The binder covers a patch of a gammaproteobacterial spore coat protein U/FanG domain-containing protein where strands carrying hydrophobic side chains meet loops rich in asparagine, glutamine and threonine. It is a helical minibinder of 68 residues.

Target sequence: MFKSLLKINTSIVLMLTSITALAATSTNIEVSAVIEKGCLFQESPKGLNFGTHASTSQENAITASITNSQDTWRIECTPDVPVTITFGNGKSLNTSTQNRRLKHVSSENYIDYVLYRNANLTQQLGTSSANNTLTLKSTEQNHLLNFQIYGLVDLSQGAINKMPGQYKDDVLITIAW

Starting binder: SDEEIDAIYDRMDGYADAIRKEGMKLSLNVFRNFGDIVGSLEAKQGEDSENYKKLAAAYDKLRAALSQ

Predicted starting complex, target first:
């Protein structure tokens, strides 16, 4: 009695499903800036000009002003930050009167003048620590500091016949916060 | 004091009249000092005070006389 052996070959095919995982790495970088409180001049300051007068003028009061909002010293500031504005003595302070002076451009001739912040000439922008500084602040509605400058010159004092020519001064304006 | 206010008023009023009627010249420092007094009075007593209004009126007369 003989027995037949049947051989069955079974191939197991392992089907690897290749899931293509995209390998990724990530990190963060810090991106930062600092925004500071401050002020910026919007425009070049306008000069104060007392005009042209005869060398023999005896006018007791000559006024000038910078009052138009388009022509004033416009300073844009961070809202609600108090800003101090300090006015220098100019280049040729009269130590006898404590007034600023306009100086003749080519000689040692001078004319005293006074600065004010108001048209009534009662709020002097003077040459002492008591009156040479103002404190202003802008608002959320208006970021501009506006202030007006008024000047007064008296030609009735001193020499009857003044040296003809241009008279000038420069006043340093310091803005601090 | 009221006496000091009246004295300052009388000086400004008198100077204004002398400028208009007699051609008096007022020094820049005298004018400046009157302005400072009026400005200080406004700051201390307010723009509605009778002392401020009195001196401001005389000062306005003085300023107008200087500009003629």
């Amino acid at each position: 009695m003989f027995k037949s052996l049947l051989k069955i070959n079974t191939s197991i095919v392992l089907m690897l499903t290749s899931i293509t995982a995209l390998a990724a790495t990530s990190t963060n970088i810090e991106v930062s800036a600092v925004i500071e409180k401050g002020c910026l001049f919007q425009e070049s300051p306008k000069g104060l000009n007392f005009g042209t007068h005869a060398s023999t003028s005896q006018e007791n009061a000559i006024t000038a002003s910078i009052t138009n909002s388009q022509d004033t010293w416009r300073i844009e500031c961070t809202p609600d930050v108090p800003v101090t504005i300090t006015f220098g003595n100019g280049k040729s302070l009269n130590t006898s009167t404590q007034n600023r002076r306009l100086k003749h451009v080519s000689s040692e001739n001078y004319i005293d003048y006074v600065l004010y912040r108001n048209a009534n000439l009662t709020q002097q922008l003077g040459t002492s620590s008591a009156n040479n500084t103002l404190t202003l602040k802008s608002t959320e509605q208006n970021h501009l500091l506006n202030f007006q400058i008024y000047g007064l010159v008296d030609l009735s004092q001193g020499a009857i016949n003044k040296m003809p020519g241009q008279y000038k001064d420069d006043v340093l304006i310091t803005i601090a916060w | 004091s009221d006496e000091e206010i009246d004295a300052i008023y009388d000086r400004m009023d008198g100077y204004a009249d002398a400028i208009r009627k007699e051609g008096m010249k007022l020094s820049l420092n005298v004018f400046r000092n009157f302005g400072d007094i009026v400005g200080s009075l406004e700051a201390k007593q307010g723009e509605d005070s009778e002392n401020y209004k009195k001196l401001a009126a005389a000062y306005d007369k003085l300023r107008a006389a200087l500009s003629q």

All structures and binding outcomes here come from a predictive model, not from measurement. Each round mutates the template, meaning the best design so far. Mutated residues always belong to the binder, and the residues they touch belong to the target.

Round 1 puts isoleucine in place of Leu28, asparagine in place of Asp36 and histidine in place of Tyr59. Leu28, in helix 2, rests on the target's Asp112, Tyr113, Val114, Leu152 and Asp154. Asp36 hydrogen-bonds to Gln124, while Tyr59, in helix 3, lies against Leu121 and Thr122 and bonds to the Leu121 backbone. If these mutations are introduced, binding is predicted to improve, and the variant becomes the template. Ile28 trades Asp112 for Val153 and gains a backbone hydrogen bond to Asp154. Asn36 keeps Gln124, and His59 keeps only Thr122. The branched isoleucine may fit the strands better, but the credit cannot be divided.

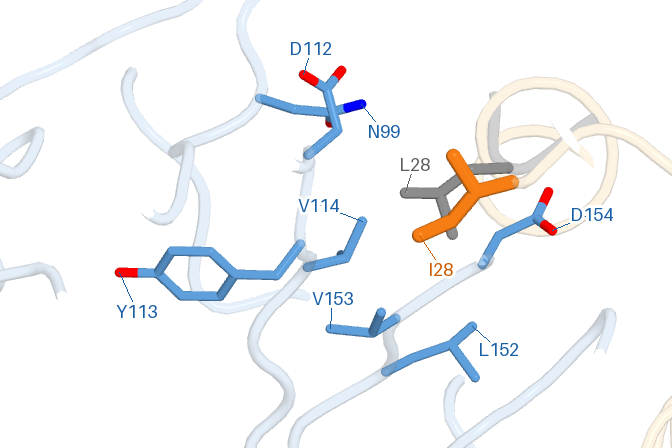
Isoleucine (orange) in place of Leu28 (gray), with target residues including Val114, Leu152, Val153 and Asp154 in blue. Only one of the repeated predictions is pictured each time, with dashes for its possible hydrogen bonds; the description keeps to bonds found in a majority of the models.

Round 2 puts glycine in place of Lys25, glutamate in place of Ser27, leucine in place of Ile28 and aspartate in place of Phe34. Lys25, in a loop, bonds to the target's Gln58 backbone and touches Asn60 and Ser156. Ser27 grazes Asp154 and Gln157, Ile28 sits on the strands, and Phe34 has no stable contact. The predicted interaction loses much of the template's strength, and no reliable pose emerges. Leucine served in the starting design, so suspicion falls more on the lost lysine and the new acids, with Glu27 possibly repelled by Asp154.

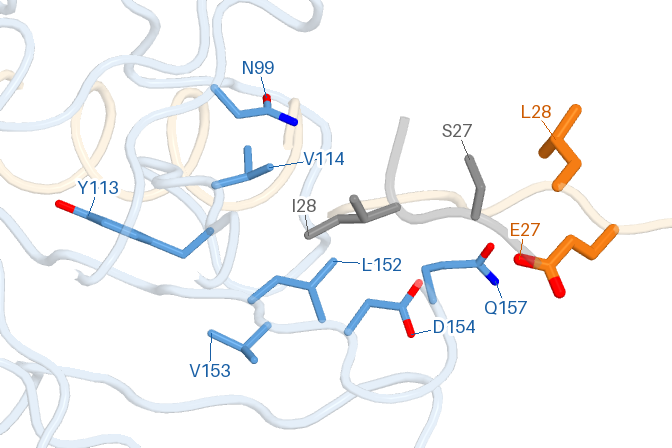
Leucine in place of Ile28 and glutamate in place of Ser27, overlaid on the template's pose near target Val114, Asp154 and Gln157.

Round 3 puts tyrosine in place of Phe31, glutamate in place of Asp60, proline in place of Arg63 and arginine in place of Leu66. Phe31 nestles against the target's Leu121 and Leu152. In helix 3, Asp60 brushes Asn120, Arg63 lies along Asn120 and Leu121, and Leu66 meets Asn60. By the model's reckoning, this variant is a far weaker binder, with no dependable placement. Proline probably disrupts the helix, and tyrosine brings a hydroxyl to a greasy site.

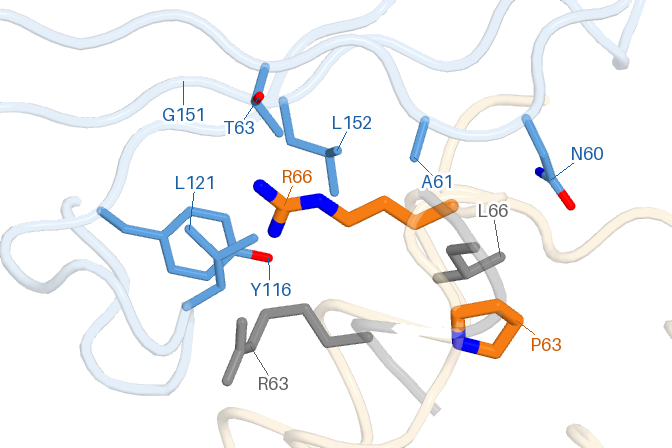
Proline in place of Arg63 and arginine in place of Leu66, overlaid on the template's pose near target Asn60, Ala61 and Leu121.

Round 4 puts glutamine in place of Met24, glutamate in place of Leu26, glutamine in place of Phe31 and glycine in place of Arg63. In the loop, Met24 skims the target's Asn60 and Leu26 bonds to it through the backbone. Phe31 and Arg63 share Leu121. If these mutations are made, the binder is expected to bind far worse, and its position becomes uncertain. A polar amide at 31 and no side chain at 63 would plausibly leave Leu121 poorly covered.

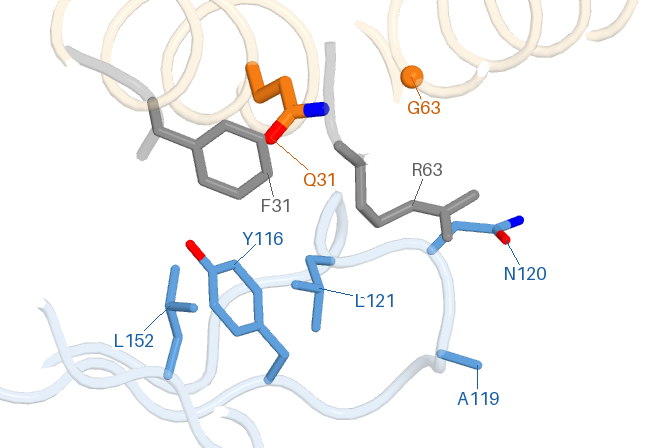
Glutamine in place of Phe31 and glycine in place of Arg63, overlaid on the template's pose near target Asn120, Leu121 and Leu152.

Round 5 puts histidine in place of Lys25, glutamate in place of Gly35, threonine in place of Gly39 and leucine in place of His59. Lys25 reaches the target's Gln58, Asn60 and Ser156. Both glycines lightly touch the loop around Thr122, on which His59 rests. With these mutations introduced, predicted binding weakens sharply, and the model cannot settle on a complex. The glycines may let helix 2 approach that loop closely, leaving little room for side chains.

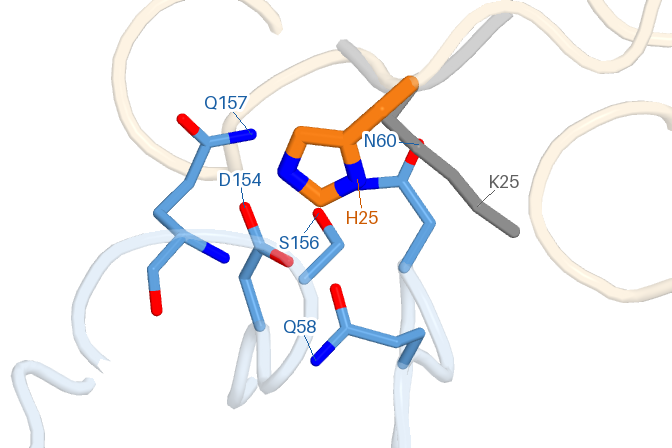
Histidine in place of Lys25, overlaid on the template's pose near target Gln58, Asn60 and Ser156.

Round 6 puts alanine in place of Ser27, arginine in place of Ile28 and leucine in place of Phe31. Ser27 is marginal to the interface, whereas Ile28 and Phe31 both press on the target's Leu152. The modelled interaction is much weaker than the template's and has no trustworthy geometry. A likely cost is forcing a charge against Val114 and Leu152 while shrinking the neighbouring hydrophobe.

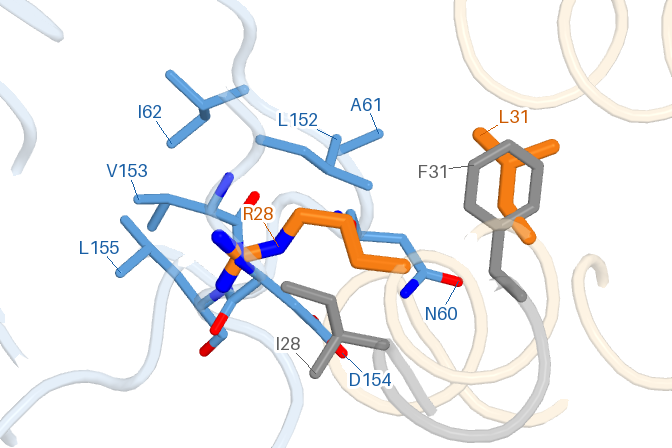
Arginine in place of Ile28 and leucine in place of Phe31, overlaid on the template's pose near target Leu152, Val153 and Asp154.

Round 7 puts histidine in place of Ile28, which spans the target's Val114 and Leu152, and serine in place of Asp60, which only brushes Asn120. The model rates this variant a far weaker binder and cannot dock it convincingly. Since Asp60 contributes little contact, the likelier cause is a flat, polar ring on a site that suits an aliphatic side chain.

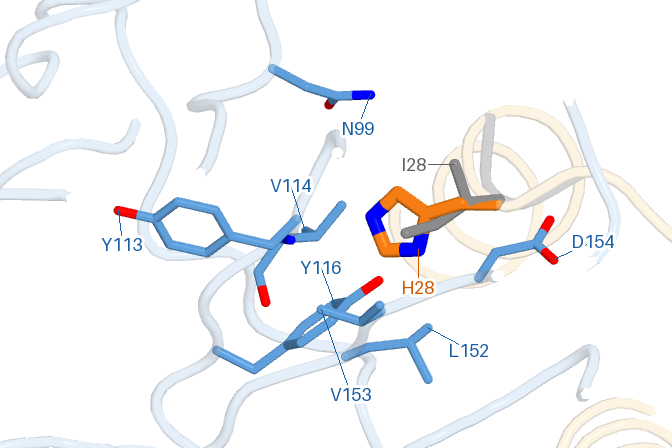
Histidine in place of Ile28, overlaid on the template's pose near target Tyr113, Val114 and Leu152.

Round 8 puts phenylalanine in place of Met24, tyrosine in place of Leu26, proline in place of Ile28 and lysine in place of Arg32. The first two adjoin the target's Asn60, and Ile28 bonds to Asp154. Arg32 hydrogen-bonds to Asn99 and the Thr97 backbone while lying across Val114 and Gln124. If these mutations are made, the binder is predicted to bind far worse, without a clear pose. Proline lacks a backbone NH and may break the bond to Asp154, though the bulky loop residues could also interfere.

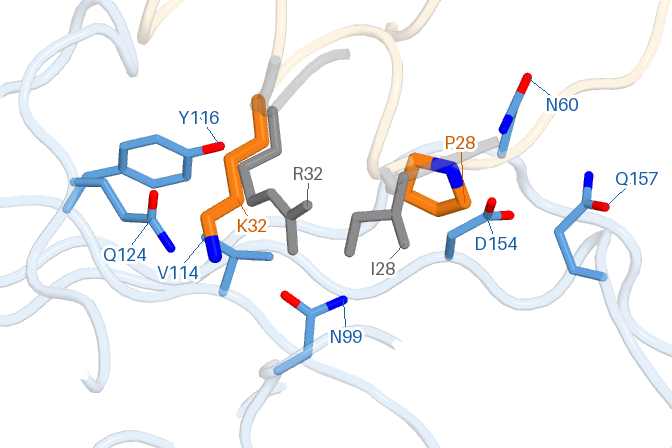
Proline in place of Ile28 and lysine in place of Arg32, overlaid on the template's pose near target Asn99, Val114 and Asp154.

Round 9 puts leucine in place of Phe34 and aspartate in place of Ala43, both in helix 2 and neither in steady contact with the target. If the pair is introduced, binding is predicted to improve, and both are carried forward. Asp43 hydrogen-bonds to the target's Gln123, while Leu34 stays off the interface. The binder's Gly39 also gains a backbone bond to Gln123, and His59 bonds to the Asn120 backbone. A carboxylate suits the glutamine amide, but Leu34 might equally help by adjusting how the helices pack.

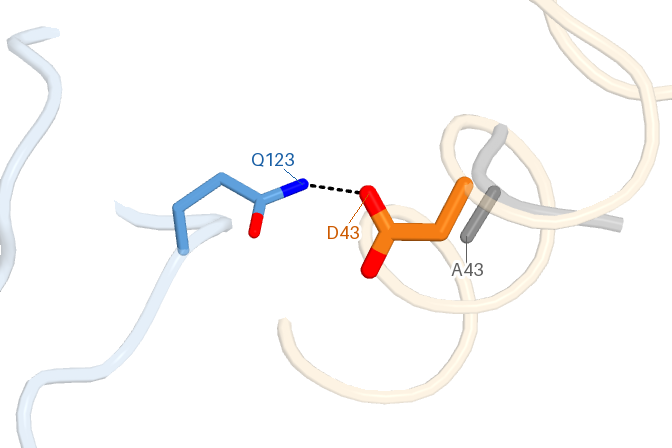
Aspartate in place of Ala43, beside target Gln123.

Round 10 puts glutamate in place of Lys25, leucine in place of Ile28, alanine in place of Asn29 and arginine in place of Glu42. Lys25 bonds to the target's Gln58, Ile28 to Asp154, and Glu42 to Gln123. Asn29 touches Thr97 and bonds to Asn99. The computed interaction falls far below the template's strength, and the pose is unresolved. Two charge reversals and the loss of an amide probably undo polar anchors across the interface.

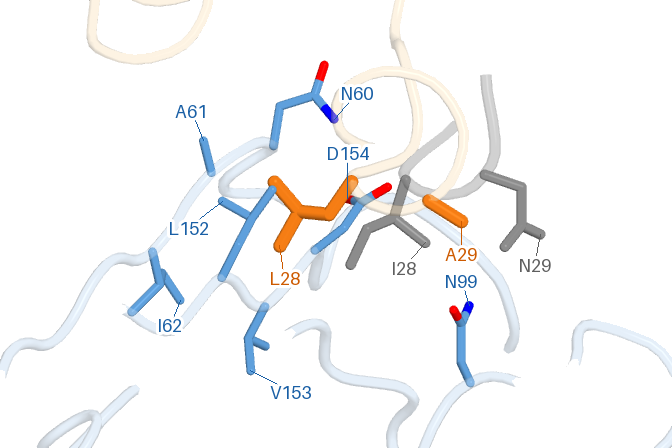
Leucine in place of Ile28 and alanine in place of Asn29, overlaid on the template's pose near target Asn99, Leu152 and Asp154.

Round 11 puts aspartate in place of Asn33, proline in place of Glu47, leucine in place of Ala56 and alanine in place of Ser67. Only Ser67, ending helix 3, reaches the target, just grazing Ala61. By the model's reckoning, this variant is a stronger binder, and it becomes the template. Leu56 now lies against Asn120, although the binder's Arg63 loses a bond that the outgoing template makes to that residue's backbone. The other new residues have no lasting contact. Leucine's longer reach may explain the gain, or Pro47 may stiffen its loop.

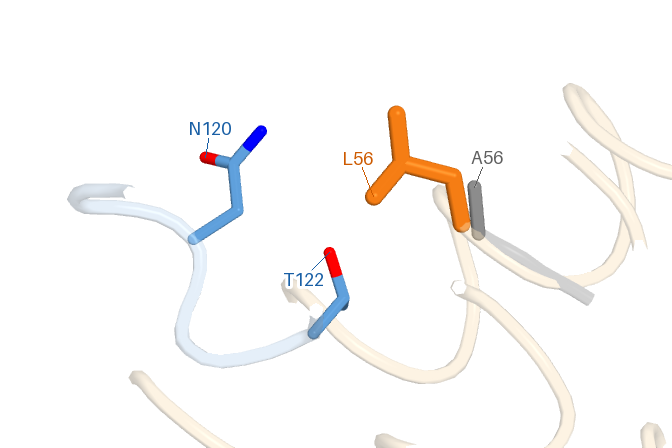
Leucine in place of Ala56, beside target Asn120 and Thr122.

Round 12 puts glutamate in place of Phe31, which covers the target's Leu121 and Leu152, and serine in place of Gly35, which skims Leu121 and Thr122. If both are made, the binder is expected to bind far worse, with no credible pose. Burying a carboxylate between leucines is probably costly, and serine may add crowding.

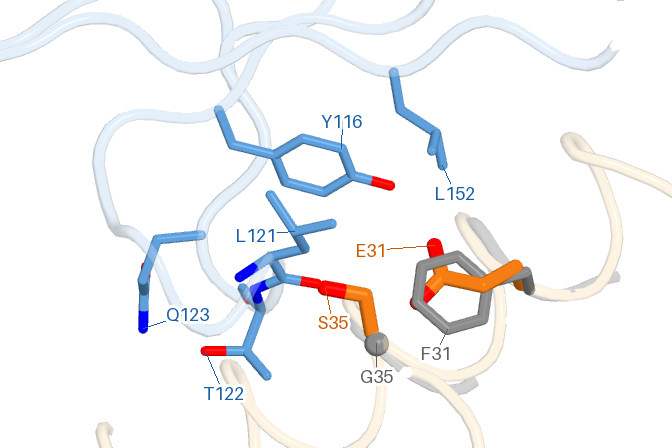
Glutamate in place of Phe31 and serine in place of Gly35, overlaid on the template's pose near target Leu121, Thr122 and Leu152.

Round 13 puts proline in place of Met24, valine in place of Ile28, tyrosine in place of Phe31 and serine in place of Gly39. Met24 grazes the target's Asn60, Ile28 and Phe31 share Leu152, and Gly39 bonds to Gln123. Once these are introduced, predicted binding weakens greatly and the placement is unreliable. The mutations at 28 and 31 look conservative, yet a missing methyl and an added hydroxyl could together spoil a close fit.

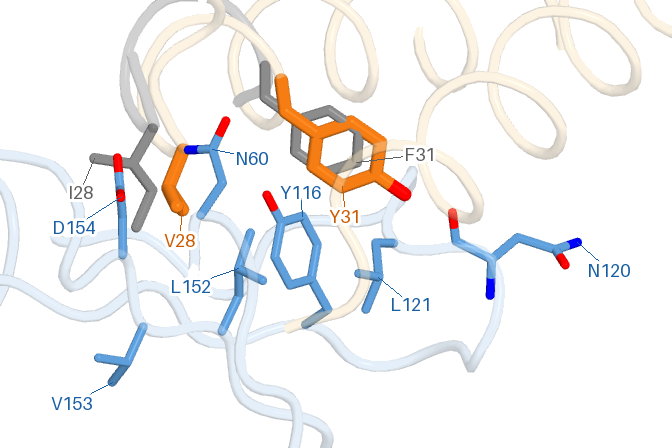
Valine in place of Ile28 and tyrosine in place of Phe31, overlaid on the template's pose near target Leu121, Leu152 and Val153.

Round 14 puts lysine in place of Arg32, isoleucine in place of Arg63 and asparagine in place of Ala67. Arg32 engages the target's Thr97, Asn99, Val114 and Gln124, Arg63 covers Asn120 and Leu121, and Ala67 has no regular partner. The predicted interaction loses a great deal of strength against the template, although a pose survives. Lys32 keeps the arginine's contacts, Ile63 scarcely reaches Asn120, and Asn67 brushes Ala61. The binder's His59 picks up Leu121 and Leu66 picks up Ala61, but Asp43 loses Gln123. The loosened hold on the Asn120 to Gln123 loop is a plausible cause.

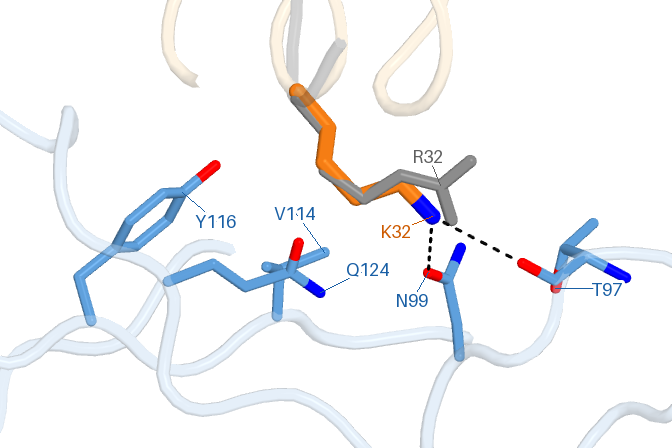
Lysine in place of Arg32, among target Thr97, Asn99, Val114 and Gln124.

Round 15 puts isoleucine in place of Asn36, proline in place of Val38 and lysine in place of Leu66. These respectively bond to the target's Gln124, rest on Thr122 and touch Asn60. The model judges the variant a much weaker binder and finds no firm pose. Isoleucine's side chain cannot hydrogen-bond, and proline probably kinks helix 2.

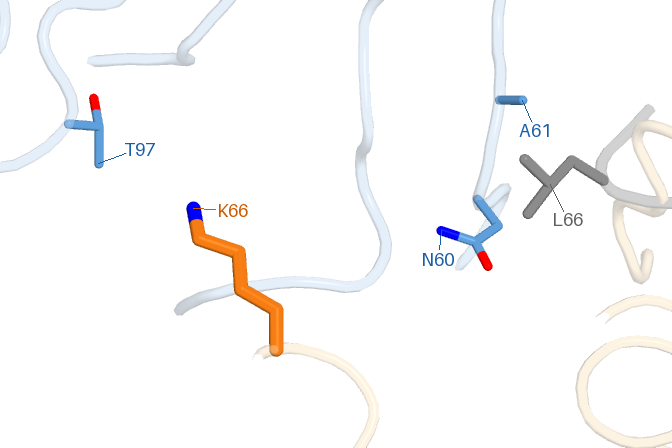
Lysine in place of Leu66, overlaid on the template's pose near target Asn60 and Ala61.

Round 16 puts valine in place of Leu26, glutamate in place of Asn29 and tyrosine in place of Val38. Leu26 bonds through its backbone to the target's Asn60, Asn29 meets Thr97 and Asn99, and Val38 rests on Thr122. If these mutations are made, the binder is predicted to bind far worse, with its position in doubt. Tyrosine may be too large beside Thr122, and glutamate may overshoot Asn99.

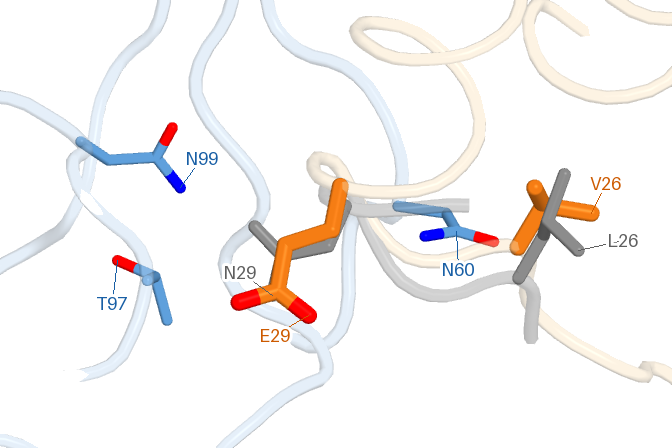
Valine in place of Leu26 and glutamate in place of Asn29, overlaid on the template's pose near target Asn60, Thr97 and Asn99.

The best design overall is the round 11 template, which combines the mutations of rounds 1, 9 and 11. Its interface is modelled with confidence, and it is predicted to bind far better than the starting design.

Final binder: SDEEIDAIYDRMDGYADAIRKEGMKLSINVFRDLGNIVGSLEDKQGPDSENYKKLLAAHDKLRAALAQ

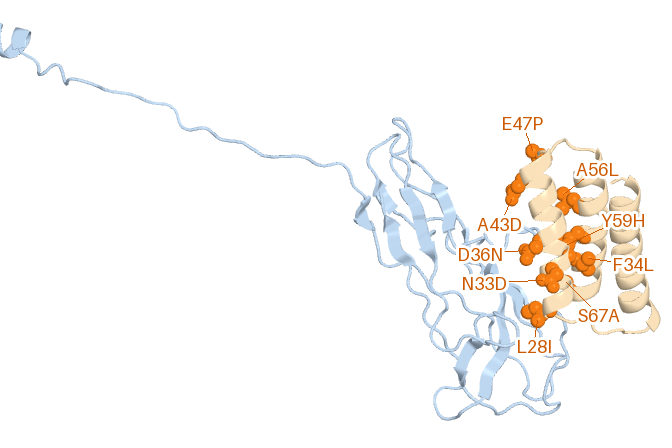
The final complex, with the target pale blue, the binder pale orange and side chains that differ from the start as orange spheres.

Because mutations always come in groups, preferences at single positions remain inferences. The predictions favor a hydrophobic centre, with the binder's Ile28 on the target's Val114, Leu152 and Val153, and Phe31 between Leu121 and Leu152. Around it they favor polar anchors: Lys25 for Gln58, the Leu26 backbone for Asn60, Asn29 and Arg32 for Thr97 and Asn99, Asn36 for Gln124, and acids at 42 and 43 for Gln123. The target's Asn120 to Gln123 loop appears best met by glycines at 35 and 39, a compact Val38, and Leu56, His59 and a long Arg63 from helix 3, whose Leu66 covers Asn60. The predictions argue against charged or polar side chains at 28 and 31, prolines within the contacting helices, and added bulk where helix 2 passes Thr122.